Engineer: The target is a nuclear transport factor 2 family protein from an uncultured Brevundimonas species: MRDIDEGLTLSRVADRAEIEELVAAYSHRLDDRDWAGWAELFTEDGCYQSRVGPAFKGDLAGVAERNLGALEGSHHMLGQHSITLDGDEARGRCYYIGIHVRHAAHPSQCDVVAGWYHHRYRRTPDGCRFVEVRSTPSWSAGGDFWEAVRETIGAKA

The starting binder is an 81-residue minibinder: MTLEEAKELLQRVADLKFEDPDDDDIDRDELAEIAREIGGDDDEEFADWILEQLDEGASPEDILYALANYLLNAIAALEEQ

Predicted starting complex, target first:
Amino acid sequence: MRDIDEGLTLSRVADRAEIEELVAAYSHRLDDRDWAGWAELFTEDGCYQSRVGPAFKGDLAGVAERNLGALEGSHHMLGQHSITLDGDEARGRCYYIGIHVRHAAHPSQCDVVAGWYHHRYRRTPDGCRFVEVRSTPSWSAGGDFWEAVRETIGAKA
Amino acid sequence: MTLEEAKELLQRVADLKFEDPDDDDIDRDELAEIAREIGGDDDEEFADWILEQLDEGASPEDILYALANYLLNAIAALEEQ
């Protein structure tokens, strides 16, 4: 007979595993450009805030397409998850490193972005879902990013 | 947001990037105003959030990069309409 004081219960291990599957699906669906499938990972009232853009509720598929659709490819690597369970809710933080390919003909000129995702989760009848995904940027680097900015606005430098 | 408004905001972000950031703190008043215009109906909430990120130690250059990237993507989407 296992004493309740001796460690994690099977239900808490299962909850953590389910959260990790949800977070994995986040990256797979975004990088597969499955905007609708990505949006399904959120509750209906779910909130998404990319890096430092405005917080969005509703039409998250449209938000993802607007934010990433102009890229010709991306990989979002998430890891080092810190998860705190609280009944039917949970919160977490993980690291992200993103590779954003602006021009497939010149993939070496991709942008690298890094930071943290801050998550809130909820158990729903259909499974675990994101209530909130917010990012805190740490670093970014890109080849000719600021030159592309100048070309877009026509600035002289 | 219109295409012209997005381009004007992008110019203001670029101006902050290339002003003298190594000597002084970023112009917080201008950064907040840019954030308000991006945030629309959530203007004060977004501006407060941006300033909070600075206070928690986020690099001004990374904030400017993220704002510029958001506006570049918005411009691209508006040009496709």

Where is the site?

Analyst: It spans target residues 49–71 and 137–156, with His100 and Asp111. All structures and binding effects here are model predictions, so experiments could disagree. The starting binder has no reliable pose.

Engineer: What do Ile50→Tyr and Gln53→Glu do in the binder's third helix?

Analyst: The ranking stays about level. Neither version settles into a dependable pose, so the parent sequence, our best so far, stays.

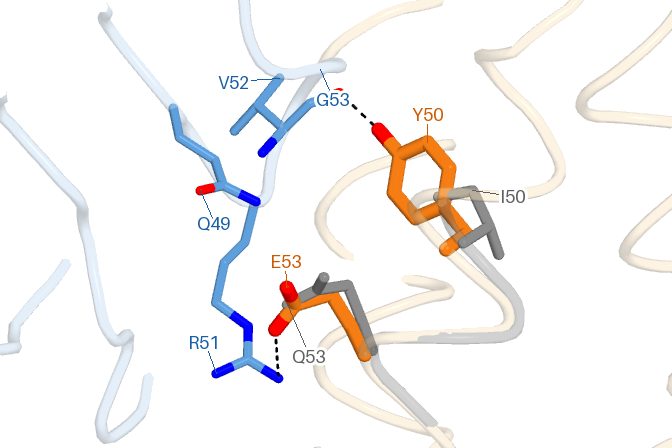
Ile50→Tyr and Gln53→Glu near target Arg51 and Val52, with the old binder overlaid on the new pose (old side chains gray, new orange, target blue). Throughout, dashed lines are the polar contacts of just the one model drawn; the text goes by what most predictions agree on, which may be fewer bonds.

Engineer: And Lys7→Tyr with Asp62→Glu?

Analyst: That pair ranks higher and becomes the parent sequence. A credible pose appears: Tyr7, in the first helix, rests against target Thr152 and Lys156, while Glu62, in the fourth, grazes target Arg51 and Pro137 through Trp139. Either could be responsible.

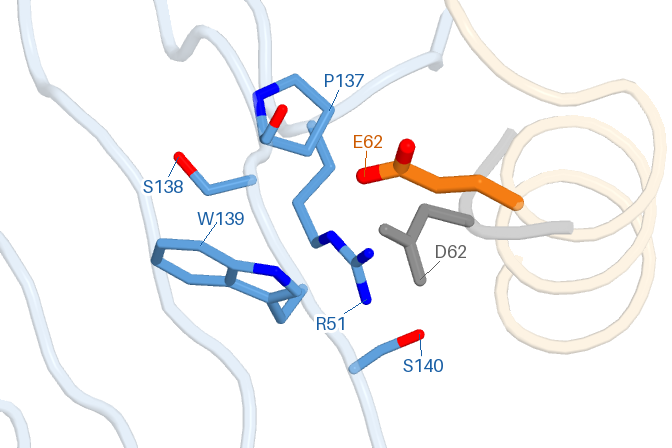
Asp62→Glu beside target Arg51 and Pro137 through Ser140.

Engineer: How about Glu62→Tyr and Leu67→Asn?

Analyst: Predicted binding hardly moves, so neither is kept. Tyr62 hydrogen-bonds to target Tyr96 and packs against Pro137, Trp139 and Ser140. However, binder position 67 loses its faint touch on target Val52, and binder Asn73 stops packing on target Asn67.

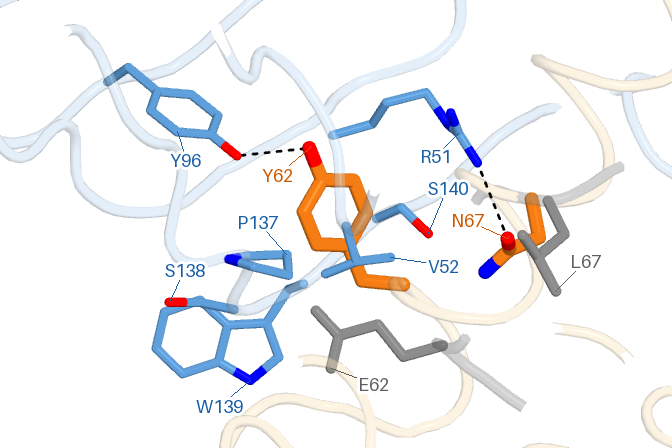
Glu62→Tyr and Leu67→Asn with target Val52, Tyr96 and Trp139.

Engineer: Tyr70→Trp, in the same helix?

Analyst: It ties in the prediction and is dropped. The larger ring trades target Pro54 for Val52 and Arg66, hydrogen-bonding to the Val52 backbone, while binder Asn73 again loses its packing.

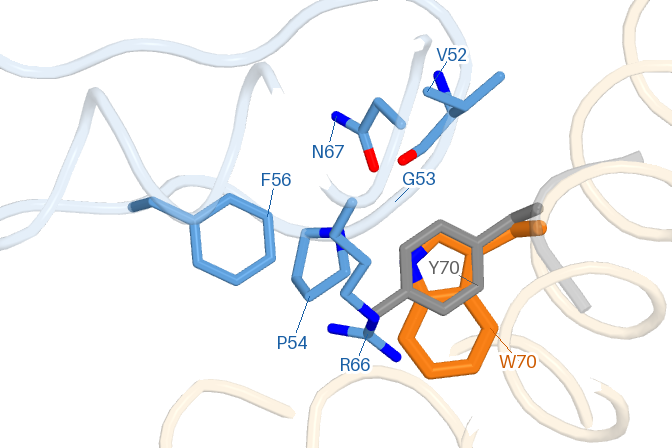
Tyr70→Trp near target Val52, Pro54 and Arg66.

Engineer: What about Ala77→Asn?

Analyst: The rank is essentially unchanged, as is the parent sequence. Neither side chain makes lasting contact with the target.

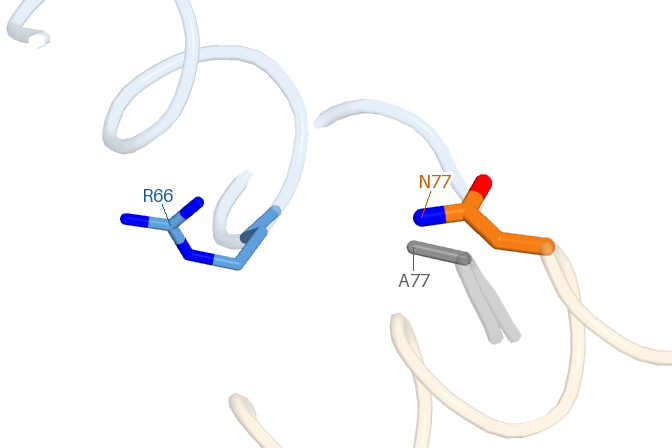
Ala77→Asn near target Arg66.

Engineer: And Ala74→Glu?

Analyst: It comes out even and is set aside. Glutamate forms a salt bridge with target Arg66, where alanine held no contact. Exposed charge pairs often gain little, since water already solvates both partners.

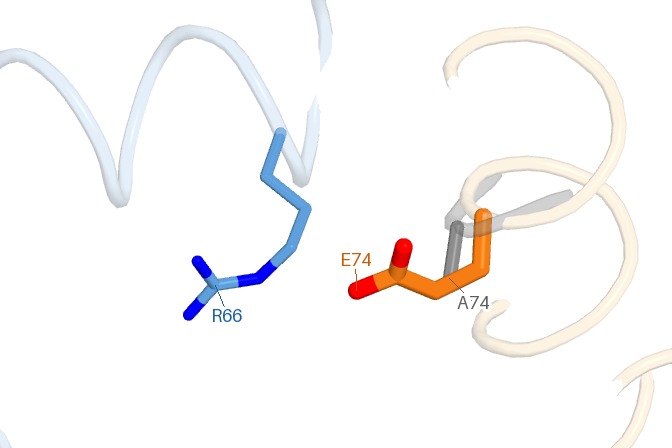
Ala74→Glu beside target Arg66.

Engineer: Glu33→Asp with Ala77→Glu?

Analyst: This step ranks alongside the parent sequence, which stands. Position 33, in the second helix, stays off the interface. Glu77 pairs with target Arg66, but binder Asn73 loses its packing.

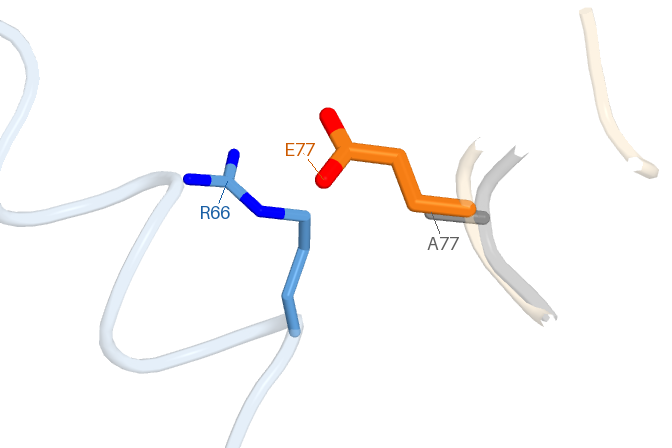
Ala77→Glu near target Arg66, with the old binder overlaid on the new pose.

Engineer: What happens with Tyr7→Lys and Asn73→Arg?

Analyst: The prediction is a draw, and neither carries forward. Lys7 only brushes the target helix that tyrosine leaned on, and binder Ala66 leaves target Val52. Arg73 keeps a hydrogen bond to the target's Asn67 backbone and reaches Leu71 and His100, possibly compensating.

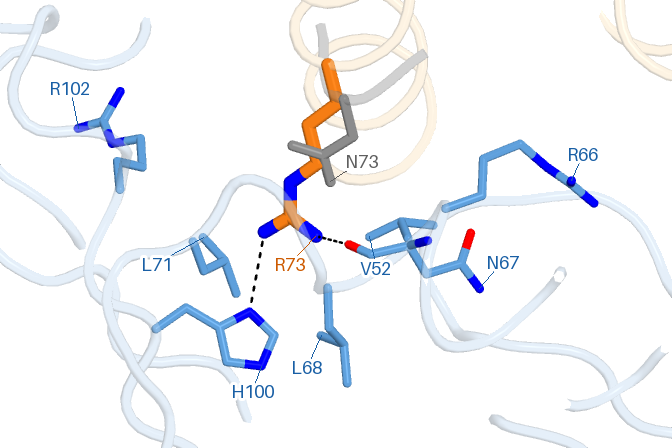
Asn73→Arg among target Asn67, Leu71 and His100.

Engineer: Ala14→Val and Glu62→Asp?

Analyst: They come out behind in the prediction and are discarded. The pose becomes unreliable. Valine might crowd target Trp146, Val149 and Ile153, which alanine just touched, or aspartate might be too short, as position 62 supports a pose with both glutamate and tyrosine.

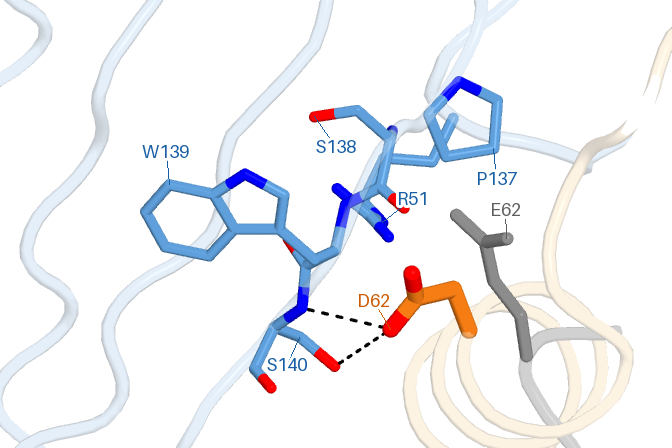
Glu62→Asp near target Arg51 and Pro137 through Ser140.

Engineer: Phe18→Trp in the first helix, with Phe46→Leu in the third?

Analyst: The pair ranks about equally and is not adopted. Trp18 retains target Arg150 but loses Trp146, and Leu46 covers only Gly53 of the target's Val52–Pro54 loop. Binder Asn73 picks up target Arg66, perhaps offsetting those losses.

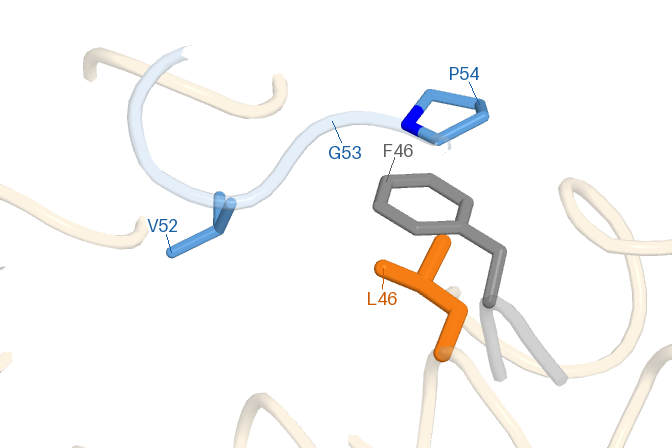
Phe46→Leu against target Val52, Gly53 and Pro54.

Engineer: What about Asn69→His and Asn73→Ile?

Analyst: Together they are predicted to boost binding, and both join the parent sequence. Position 69 exchanges target Arg102 and Phe145 for packing on Arg51 and a hydrogen bond to Asn67. Ile73 gives up a hydrogen bond but adds nonpolar contact with target Phe56. Contacts shift elsewhere too, including a new salt bridge from binder Glu80 to target Arg66, so credit cannot be assigned.

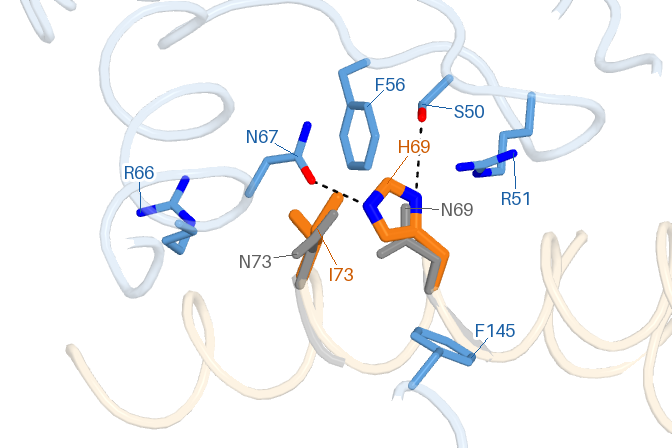
Asn69→His and Asn73→Ile near target Arg51, Phe56 and Asn67, with the old binder overlaid on the new pose.

Engineer: Tyr65→Glu and Tyr70→Leu?

Analyst: That variant ranks far lower, with no trustworthy pose, and is rejected. Tyr65 lay against target Arg51 and Phe145, and Tyr70 against Pro54 and Phe56. Removing both rings probably strips away important packing, though their separate shares are unknown.

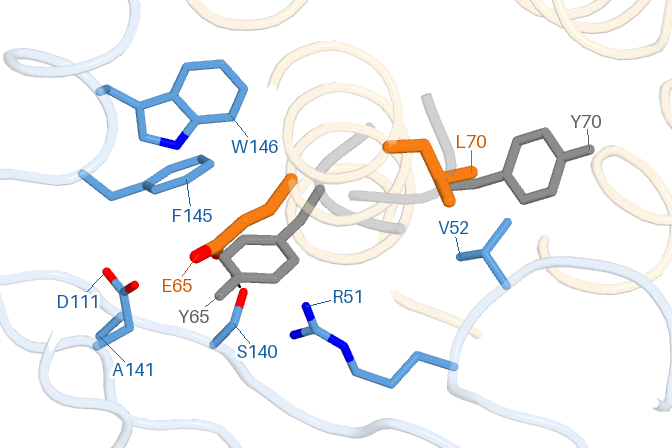
Tyr65→Glu and Tyr70→Leu with target Arg51, Val52 and Phe145.

Engineer: How do Ile50→Val and Glu80→Val fare?

Analyst: They are predicted to diminish binding, so the parent sequence holds. Position 50 loses its light touch on target Val52, the Arg66 salt bridge disappears, and binder Val13 leaves target Trp146. New packing on target Ser140 and Phe145 apparently fails to compensate.

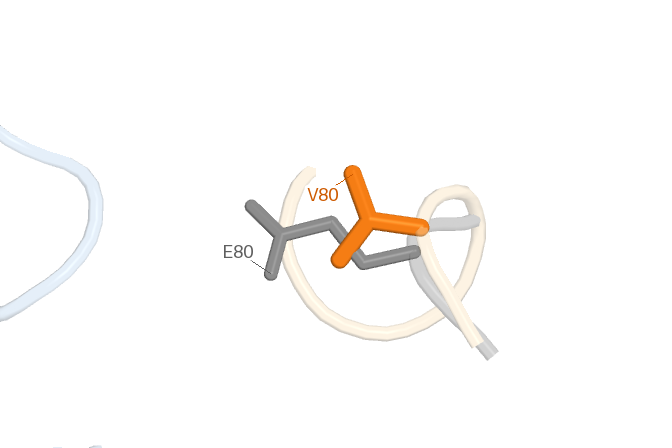
Glu80→Val, with the old binder overlaid on the new pose and no target residue close enough to draw.

Engineer: And the binder's Ala66→Arg?

Analyst: It comes out ahead in the prediction and is carried forward. Alanine sat against target Arg51 and Val52, whereas arginine spans Arg51 and Pro137. Binder Glu45 and Trp49 gain packing on the target's Gly53–Pro54 stretch, while Tyr70 loses Pro54 and Phe56 and His69 loses its hydrogen bond. The new packing seems to outweigh both those losses and the like charge of Arg51.

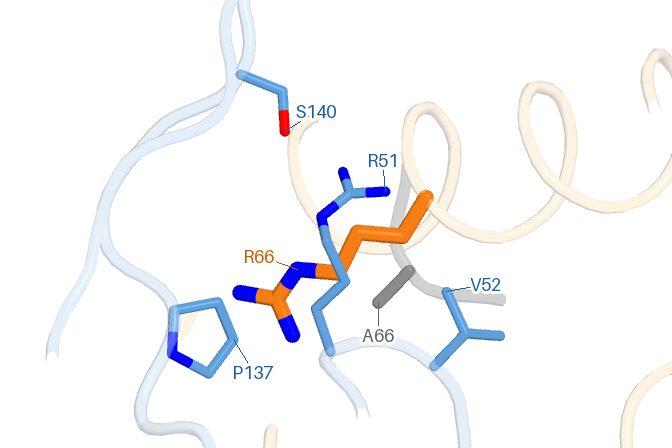
Ala66→Arg beside target Arg51, Val52 and Pro137.

Engineer: Lys17→His with Leu72→Met?

Analyst: This step is predicted to bind worse and is not kept. Histidine packs on target Trp146, as lysine did. Met72 swaps target Phe145 for Ala148, and binder Phe18 slips off Trp146. Reduced contact with those aromatic rings may be the cost.

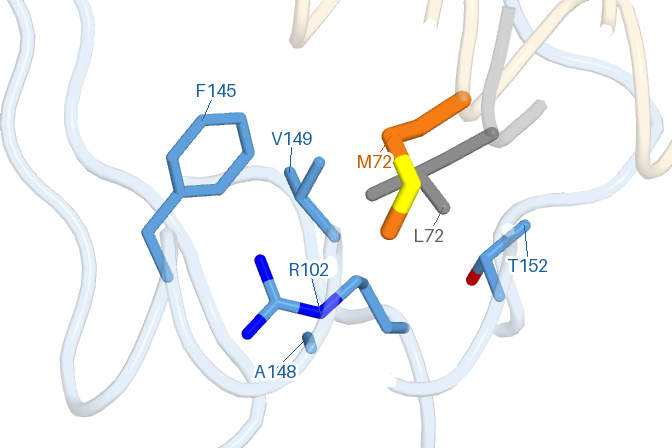
Leu72→Met among target Phe145, Ala148, Val149 and Thr152.

Engineer: And Lys17→His with Glu79→Lys?

Analyst: That combination ranks far higher and becomes the parent sequence. His17 again lies on target Trp146, and position 79 has no stable contact either way, so contacts do not explain the gain. The contrast suggests that Met72 hurt, Lys79 helps, or both.

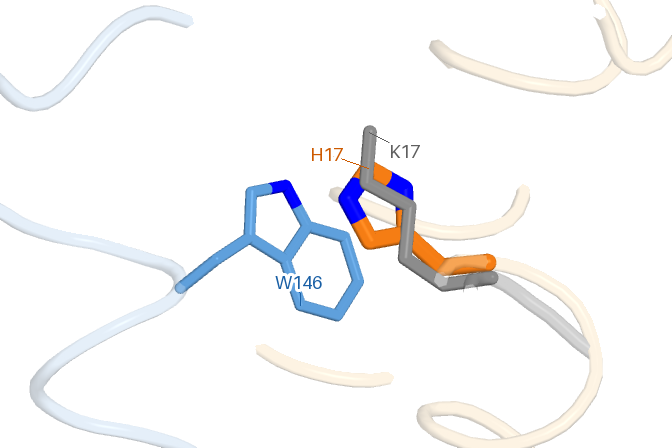
Lys17→His against target Trp146.

Engineer: What does Ala77→Glu do on its own here?

Analyst: It falls far behind in the prediction and is dropped. Alanine now grazes target Ala70, and glutamate leaves no convincing pose. Since Glu77 was tolerated earlier, the intervening substitutions may have left less room for a large, charged group.

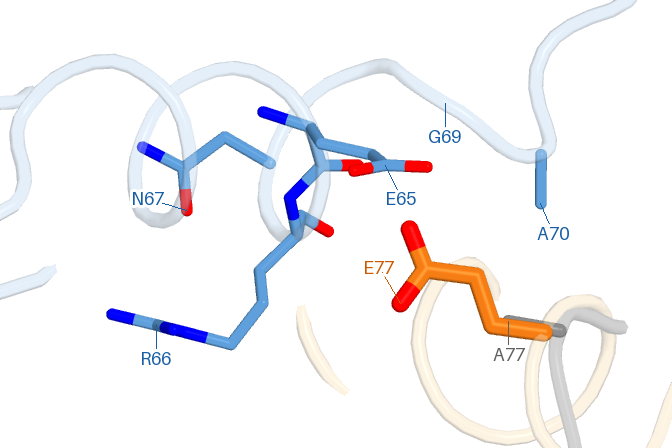
Ala77→Glu near target Glu65, Arg66 and Ala70, with the variant overlaid on the earlier pose.

Engineer: And Phe46→Trp?

Analyst: It is predicted to bind better, and it is kept. Phenylalanine covered target Gly53 and Pro54, and the broader indole adds Val52 and Phe56. Binder Trp49 also gains a hydrogen bond to the Gly53 backbone. Wider coverage plausibly helps, although the earlier step with Leu46 showed no net penalty.

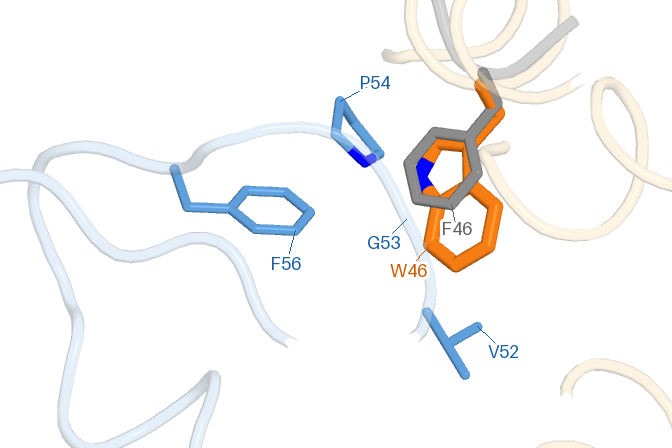
Phe46→Trp against target Val52, Gly53, Pro54 and Phe56.

Engineer: Which design is best overall?

Analyst: The one carrying Lys7→Tyr, Lys17→His, Phe46→Trp, Asp62→Glu, Ala66→Arg, Asn69→His, Asn73→Ile and Glu79→Lys. It ranks far higher than the start and has a confidently modelled interface: MTLEEAYELLQRVADLHFEDPDDDDIDRDELAEIAREIGGDDDEEWADWILEQLDEGASPEEILYRLAHYLLIAIAALKEQ

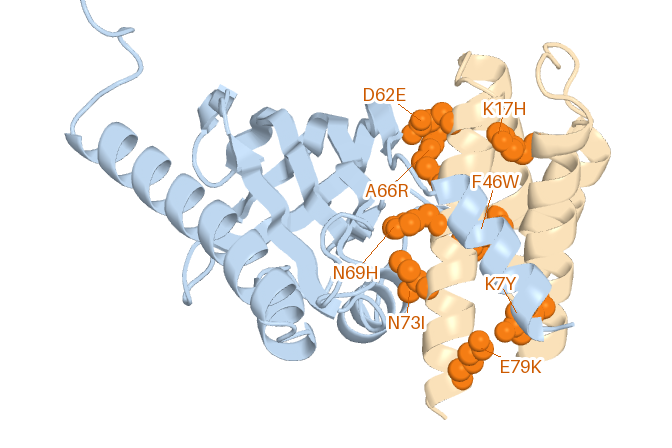
The whole complex, with the target pale blue, the binder pale orange and side chains that differ from the start as orange spheres.

Engineer: So what does this target want from a binder?

Analyst: The predictions favor broad packing on two surfaces. The target's Val52–Phe56 loop takes aromatic rings at binder positions 46, 49 and 70, with tryptophan preferred at 46. The target helix from Phe145 to Lys156 takes rings at 7, 17 and 18, and aliphatic side chains at 10, 64, 72 and 75.

Between them, the binder's fourth helix supplies reach and polar contacts. Glu62 pairs with target Arg51 and hydrogen-bonds to Ser140, and the long Arg66 packs along Arg51. Tyr65 and His69 both hydrogen-bond to target Asp111 and rest on Phe145, while Ile73 covers target Asn67 and Leu71.

The predictions argue against removing both tyrosines at 65 and 70, shortening 62 while enlarging 14, or placing glutamate at 77 in this interface. Pairing Val50 with Val80, or Met72 with His17, is also disfavored. Adding a salt bridge to target Arg66 does not by itself bring a predicted gain.